Mutating a minibinder against a family A glycosyltransferase

The starting design was a 93-residue minibinder with this sequence: QRLRYVLYSGKNYDDDEDIFRARIGVRFFLEDLSEEELREIFIQAYREAREKHKDDPVILRILDALYAKAPDANKEELDRLINNLTFIMVMAQ

Its target was a glycosyltransferase family A protein from Enterobacteriaceae, possibly a single domain of it: MISVIMCINKYDSYVMPAINSILNQTYKKYELIIVANGNEASDIARVLKNNIKQTENVNIIETNIGQLAFSLNLAISKAKYDIIARMDSDDIALPNRLQKQIKYLIDNELG

Backbone model:
């Protein structure tokens, strides 16, 4: 099972495609943790809650602290699984990304 | 958990794989920040944690104990104090 972490400091046209690329993964045993950070964090979180329809495995955390590494560590502190997948808010994950990455990890590191 | 793995997009373990792993504790280091910047982050995190748990006197005592250590803390100690705050900030009320 995978905890996907994503930090968002600005809601723009890249954000929802990035989020949707994770929600459409072929590997389904994951949670998505989104940290909205910086001075607009409350507004970003509100917009995300209104636009993300799949809510069962999605958590949104807010902080006014706009530092990237801090925000990633905040997401990691919330994560319930040992496998962390970092997803940038301006990127698109291929549909089989998580499936490939978990398979690789199992074949080479876990057993 | 003691051991966690971080998987990056766009980082390949071979030519076609988006895999990068870390075998030691999963944490993004704040190494690029000055001691002054770390103190600013600590104070902001402390304030957010204190407001979130304002009705929990046990957590507030823990937060104030962390705050008391910050004036004499070096960069490594500040990083650890900040990390402790991230767990408190995400704790359920």
């Amino acid at each position: 099972m995978i905890s996907v972490i994503m930090c968002i400091n600005k809601y723009d046209s890249y954000v929802m495609p990035a989020i949707n690329s994770i929600l459409n993964q072929t590997y389904k045993k994951y949670e998505l943790i989104i940290v909205a950070n910086g001075n607009e964090a409350s507004d970003i979180a509100r917009v995300l809650k209104n636009n993300i329809k799949q809510t069962e495995n999605v958590n949104i955390i807010e902080t006014n602290i706009g530092q990237l590494a801090f925000s990633l560590n905040l997401a990691i502190s919330k994560a319930k699984y040992d496998i962390i997948a970092r997803m940038d808010s301006d990127d698109i994950a291929l549909p089989n990304r998580l499936q490939k990455q978990i398979k690789y990890l199992i074949d080479n590191e876990l057993g | 958990q003691r051991l966690r793995y971080v998987l990056y997009s766009g980082k390949n373990y071979d030519d076609d794989e988006d895999i990068f792993r870390a075998r030691i504790g999963v944490r993004f280091f704040l190494e690029d920040l000055s001691e002054e910047e770390l103190r600013e982050i600590f104070i902001q995190a402390y304030r957010e944690a204190r407001e979130k748990h304002k009705d929990d006197p046990v957590i507030l005592r823990i937060l104030d104990a962390l705050y008391a250590k910050a004036p004499d803390a070096n960069k490594e100690e500040l990083d650890r104090l900040i990390n402790n705050l991230t767990f408190i900030m995400v704790m359920a009320q």

No binding experiments were done, and all structures and outcomes here came from a structure prediction model.

The binder sat on two neighbouring surfaces. Near its N-terminus, Y5 and L7 made backbone hydrogen bonds along the target segment from D82 to R86. Elsewhere it wrapped around the target helix bearing A69, F70, N73, L74 and S77. Binder F28 lay against one flank of that helix, while I41 and A45 from the binder's second helix and I82, T86 and M89 from its fourth surrounded F70. Binder T86 also hydrogen-bonded to target S77, and binder E48 to target T63 and the backbone of N64. Each step mutated the running best, initially this design.

Step 1. With L30->F, the predicted interface was about equal to that of the running best. The loop leucine had touched target A69, and the larger ring also reached Q67 and F70. The added contact brought no clear benefit, and the mutation was not kept.

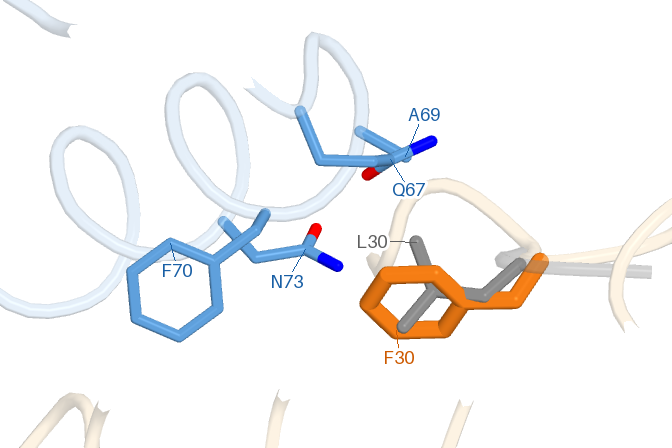
L30->F beside target Q67, A69, F70 and N73, with the old side chain gray, the new one orange and target residues blue. Only one of the repeated predictions is pictured each time, with dashes for its possible hydrogen bonds; the discussion ignores those that don't recur across predictions.

Step 2. Once A22->L/Q44->K was introduced, binding was expected to decrease. Binder A22 had made no lasting contact, whereas leucine lay against target E109, a poor chemical partner for a hydrocarbon side chain. K44 rested on target I65 as glutamine had. Neither mutation could be blamed individually, and both were dropped.

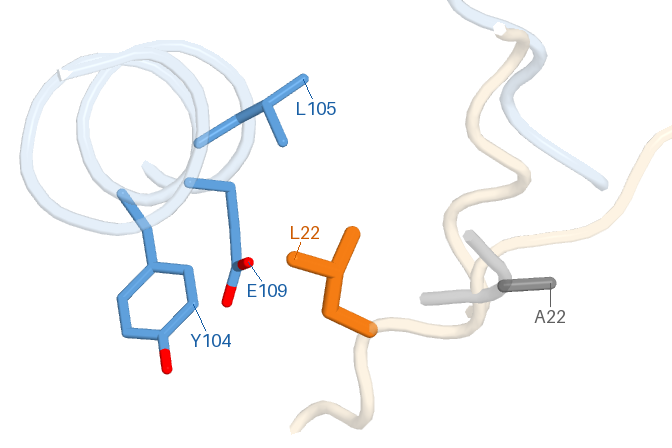
A22->L near target Y104, L105 and E109, with the old binder overlaid on the new pose.

Step 3. The model suggested that L3->Y did not affect recognition of the target. Both side chains only grazed target D82, so the ring and hydroxyl apparently had little to engage. Leucine stayed.

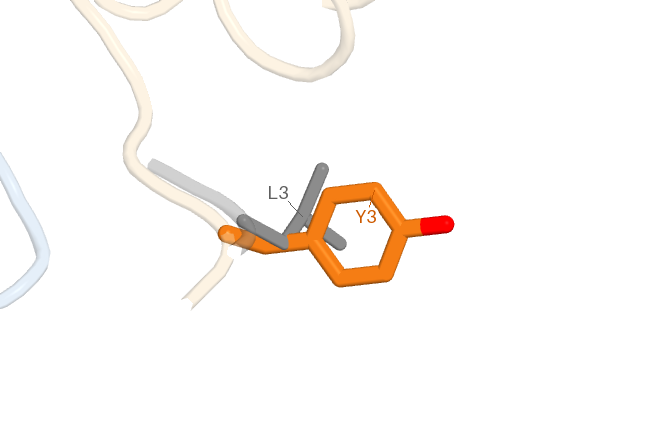
L3->Y, with no target residue near enough to draw.

Step 4. Variant Y5->E was predicted to be an improved binder and became the running best. Tyrosine had lain against target L105, E109 and L110, with its backbone bonded to D82 and I84. Glutamate made no persistent contact, and the pose shifted. Binder R4 and L7 lost contacts, while D18 gained backbone hydrogen bonding to target R86 and I19 settled onto I83 and A85. A charged side chain probably disfavoured the old, partly hydrophobic berth, letting the binder's first strand take over this target edge. The benefit thus seemed indirect.

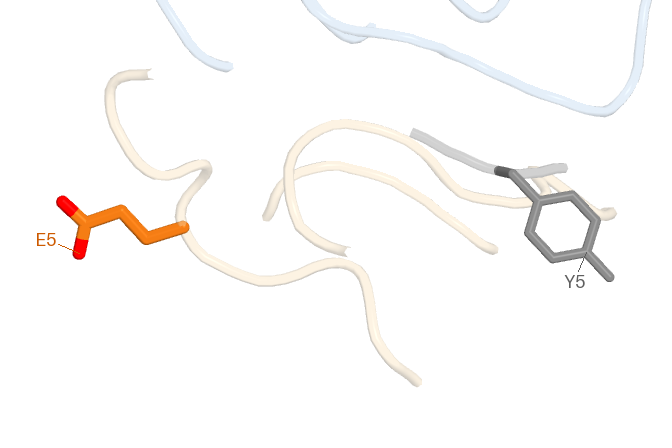
Y5->E with the old binder overlaid on the new pose and no target residue within drawing range.

Step 5. The L3->Y change, now on the E5 background, was modelled as neutral for binding. Neither residue held on to the target. Binder R23 gained a salt bridge to target E109 while R21 stopped resting against it, and the mutation was discarded.

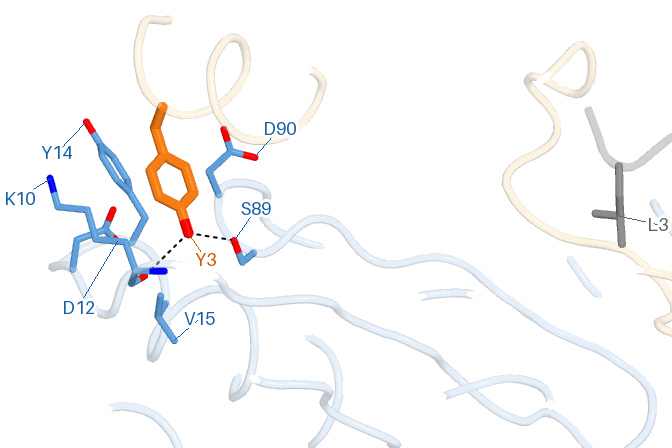
L3->Y near target Y14, S89 and D90, with the old binder overlaid on the new pose.

Step 6. Under R27->E/A45->P, the predicted interface became far weaker, and the model could not place the binder reliably. Binder R27 had lain along target N73 and I76, hydrogen-bonding to S77 and the N73 backbone, and A45 had touched F70. Glutamate cannot donate those bonds, and proline tends to disrupt a helix. Either might have caused the loss, and neither was retained.

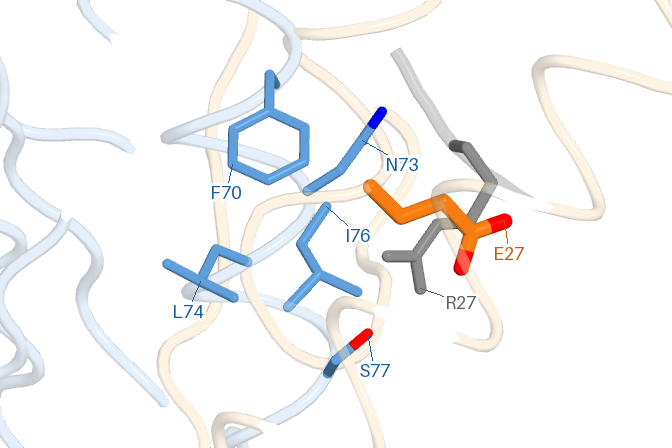
R27->E near target N73, I76 and S77, with the variant overlaid on the earlier design's pose.

Step 7. For V6->G/Q44->K, the interface was predicted to roughly match that of the running best. Binder position 6 stayed clear of the target as either residue, and K44 preserved the contact with target I65. The aliphatic stem of lysine could presumably serve as well as that of glutamine. The pair was not adopted.

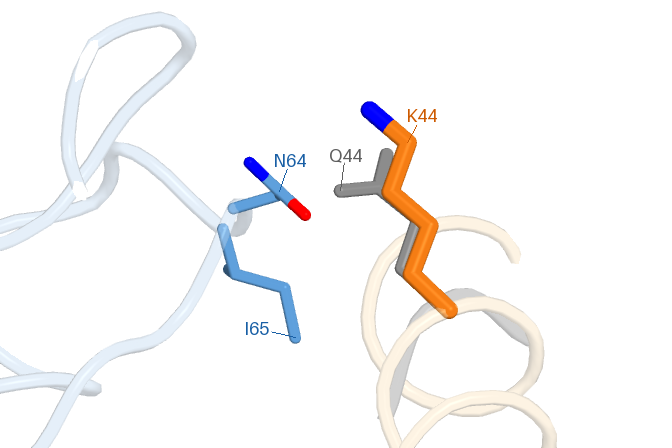
Q44->K beside target N64 and I65.

Step 8. With E48->N/T86->V in place, binding was expected to fall sharply, and no dependable pose emerged. Binder E48 had bonded to target T63 and the N64 backbone, which the shorter asparagine might not reach. Valine has the shape of threonine but lacks the hydroxyl with which T86 had bonded to target S77. Both polar anchors changed together, so their effects could not be separated, and the variant was rejected.

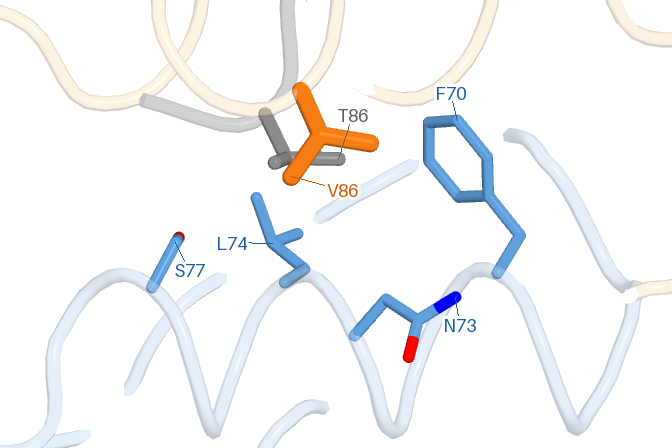
T86->V among target F70, N73, L74 and S77.

Step 9. The model indicated that F87->Q/V90->A hindered recognition. In the binder's fourth helix, F87 had covered target S77, which glutamine merely brushed. A90 kept S77 and K78 but lost L74, as did T86. New contacts from binder Q93 to target I61, E62 and K78 apparently did not make up for thinner packing on the helix, and the pair was dropped.

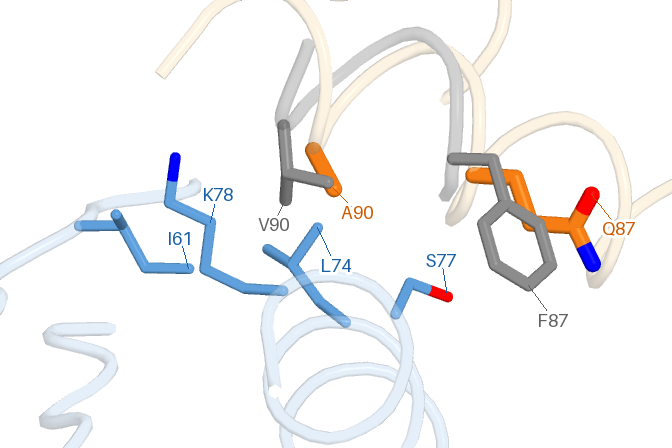
F87->Q/V90->A near target I61, L74, S77 and K78.

Step 10. Variant F28->W behaved in the prediction as a compromised binder. The loop phenylalanine had nestled against target A69, L72 and I76. Tryptophan retained the first two and the backbone bond to N73, but exchanged I76 for R86. The bulkier ring probably fitted this hydrophobic patch less well, and F28 remained.

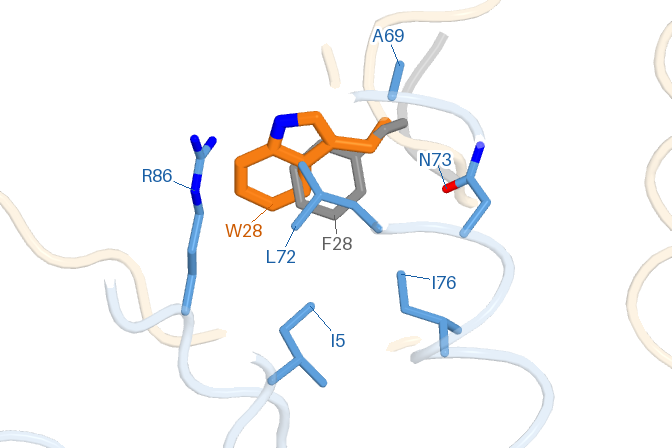
F28->W among target I5, A69, L72, N73, I76 and R86.

Step 11. The I19->L/F20->Y change was predicted to hurt binding. In the binder's first strand, I19 had contacted target I83, A85, Q101, I102 and L105, while F20 had lain on I76 and I84 and paired with the I84 backbone. The pose moved, leaving L19 with only Q101, Y20 without a stable partner and D18 unpaired from target R86. Leucine favours strands less than isoleucine does, and a hydroxyl is costly to bury, so either could have unseated the strand. Both were discarded.

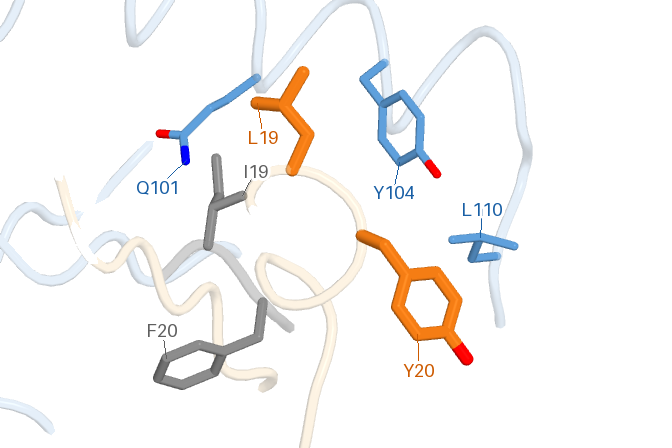
I19->L/F20->Y near target Q101, Y104 and L110, with the old binder overlaid on the new pose.

Step 12. Under E17->N, the modelled interface became neither stronger nor weaker. The loop glutamate had no regular partner, whereas asparagine, in a shifted pose, hydrogen-bonded to target D91 and the D88 backbone. Such bonds may only replace ones to water, and the mutation was not carried forward.

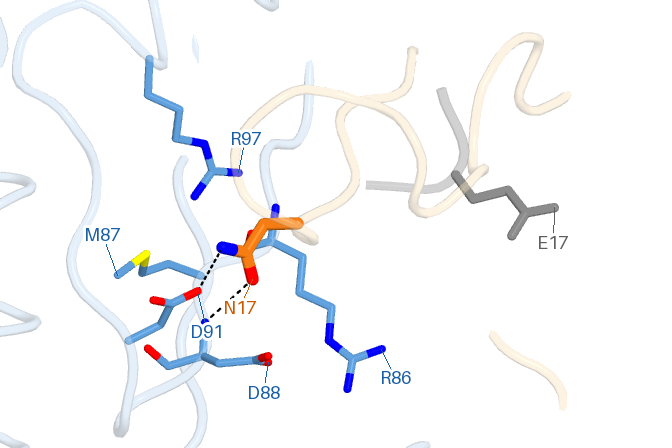
E17->N near target R86, D88 and D91, with the old binder overlaid on the new pose.

Step 13. The interface predicted for T86->I/F87->Y was worse than that of the running best. Binder I86 kept target F70 and L74 and added N73 but could not hydrogen-bond to S77, while Y87 covered S77 as before. Binder R27 also drew away from N73 and I76. The missing bond was a plausible cause, though not an isolated one, and the pair was set aside.

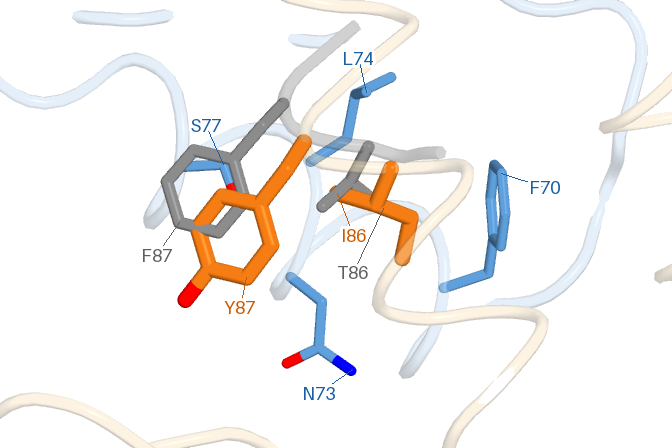
T86->I/F87->Y beside target F70, N73, L74 and S77.

Step 14. With V90->A alone, binding was expected to stay level. Alanine again lost target L74 and kept S77 and K78, while binder Q93 reached I61 and E62. This suggested that the decline in step 9 came from F87->Q or from the combination. Valine stayed.

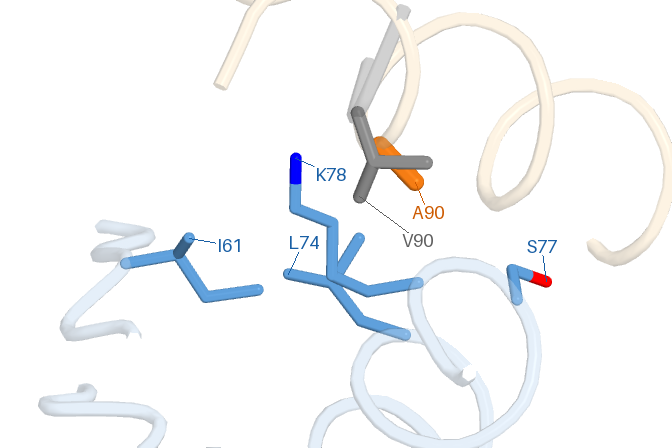
V90->A near target I61, L74, S77 and K78.

Step 15. The model suggested that A22->L/L30->F enhanced recognition, and this variant became the running best. Binder L22 preserved alanine's backbone pairing with target D82 and packed against I76 and D82 instead of I84. F30 again extended from A69 to Q67 and F70. In step 2, before Y5->E shifted the pose, L22 had faced charged E109, and it now had a hydrophobic neighbour, which may explain the difference. Neither mutation was tested alone on this background, so the gain belonged to the pair.

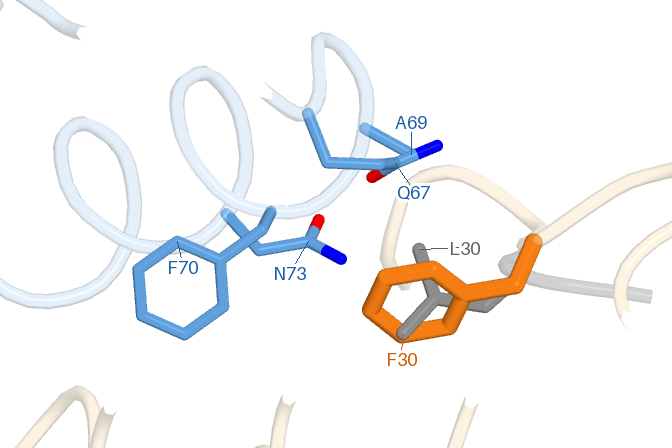
L30->F beside target Q67, A69, F70 and N73.

Step 16. Variant L3->Y was computed to be a binder equivalent to the running best. By now L3 touched target D91 and I92, and tyrosine gave up both. Those contacts seemed to contribute little, and the mutation was not taken up.

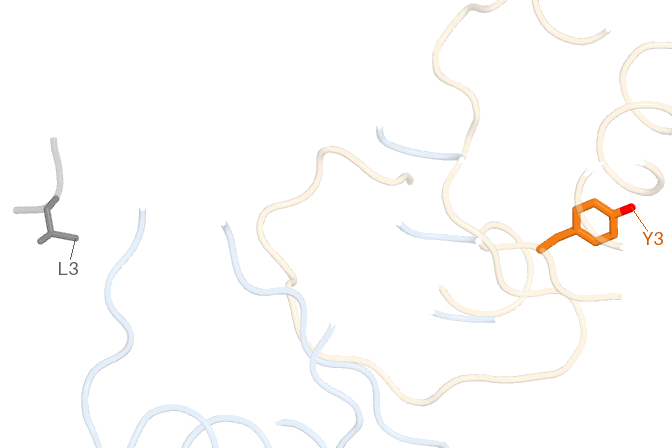
L3->Y with the old binder overlaid on the new pose and no target residue near enough to show.

Step 17. The A45->L change was predicted to hurt binding severely, leaving no trustworthy pose. The alanine methyl in the binder's second helix had sat directly against target F70. Leucine suits helices and aromatic neighbours, so lack of room was the likeliest problem. Proline, also larger than alanine, had been part of the similar loss in step 6. A45 was retained.

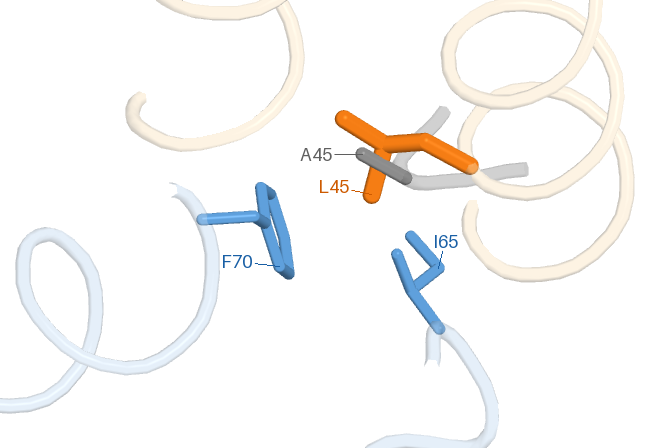
A45->L beside target I65 and F70.

Step 18. Under Y8->L/V90->A, the computed interface became weaker. Binder position 8 had no sustained target contact before or after, A90 lost target L74 as it had earlier, and the pose shifted. V90->A had been tolerated on the previous background, which cast some suspicion on Y8->L, but the contacts did not explain the result. Neither was kept.

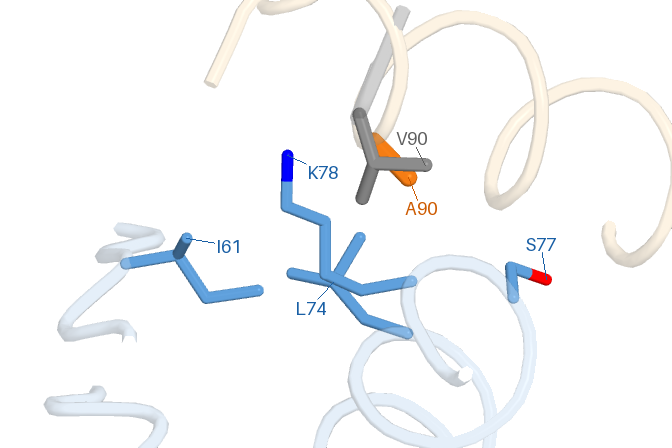
V90->A near target I61, L74, S77 and K78.

Step 19. For T86->A, the predicted interface was far worse than that of the running best. Alanine still touched target F70 and L74 but lost N73 and the hydrogen bond to S77. Binder R27 also left N73, and I41 left F70. This single mutation showed that the model depended on the threonine, which stayed. Since the valine and isoleucine variants had also fared poorly, the hydroxyl was probably important.

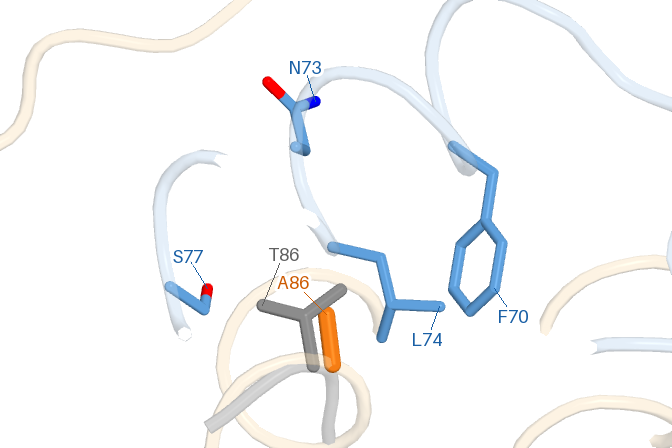
T86->A among target F70, N73, L74 and S77.

The best design overall carried Y5->E/A22->L/L30->F. Its interface was modelled with confidence and predicted to be far better than the starting one. Its sequence was: QRLREVLYSGKNYDDDEDIFRLRIGVRFFFEDLSEEELREIFIQAYREAREKHKDDPVILRILDALYAKAPDANKEELDRLINNLTFIMVMAQ

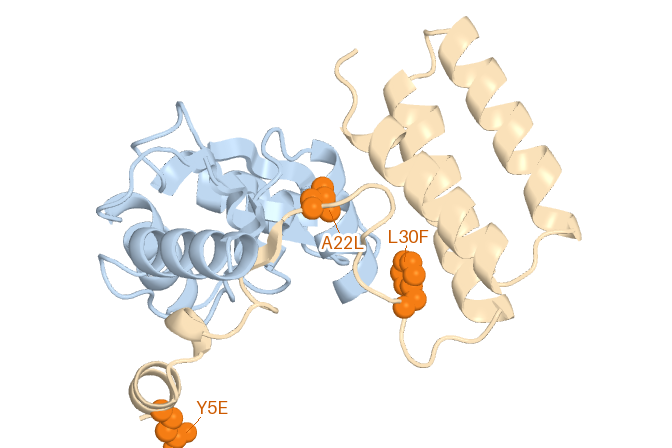
The whole final complex, with the target pale blue, the binder pale orange and side chains that differ from the start as orange spheres.

The predictions favoured a close fit around the target helix from A69 to K78. Target F70 called for a hydrophobic surround, supplied by binder F30, I41, A45, I82, T86 and M89, with a small residue at 45. Binder position 86 was best as threonine, which could both pack and hydrogen-bond to target S77. Phenylalanine suited position 28, against target A69, L72 and I76. Binder R27, E48 and F87 looked worth preserving, although each was changed only alongside another mutation.

Along target D82 to R86, the predictions favoured backbone pairing by binder residues 18, 20 and 22, supported by hydrophobic I19, F20 and L22, with R21 salt-bridged to target D82 and E109. This arrangement arose once glutamate replaced tyrosine at binder position 5. Binder positions 3, 6, 17, 44 and 90 tolerated substitution in at least one setting, and extra contacts alone did not ensure a gain. The changes to avoid, according to the model, were added bulk at 28 or 45, loss of the hydroxyl at 86, and anything that pulled the binder's strand from the target's edge.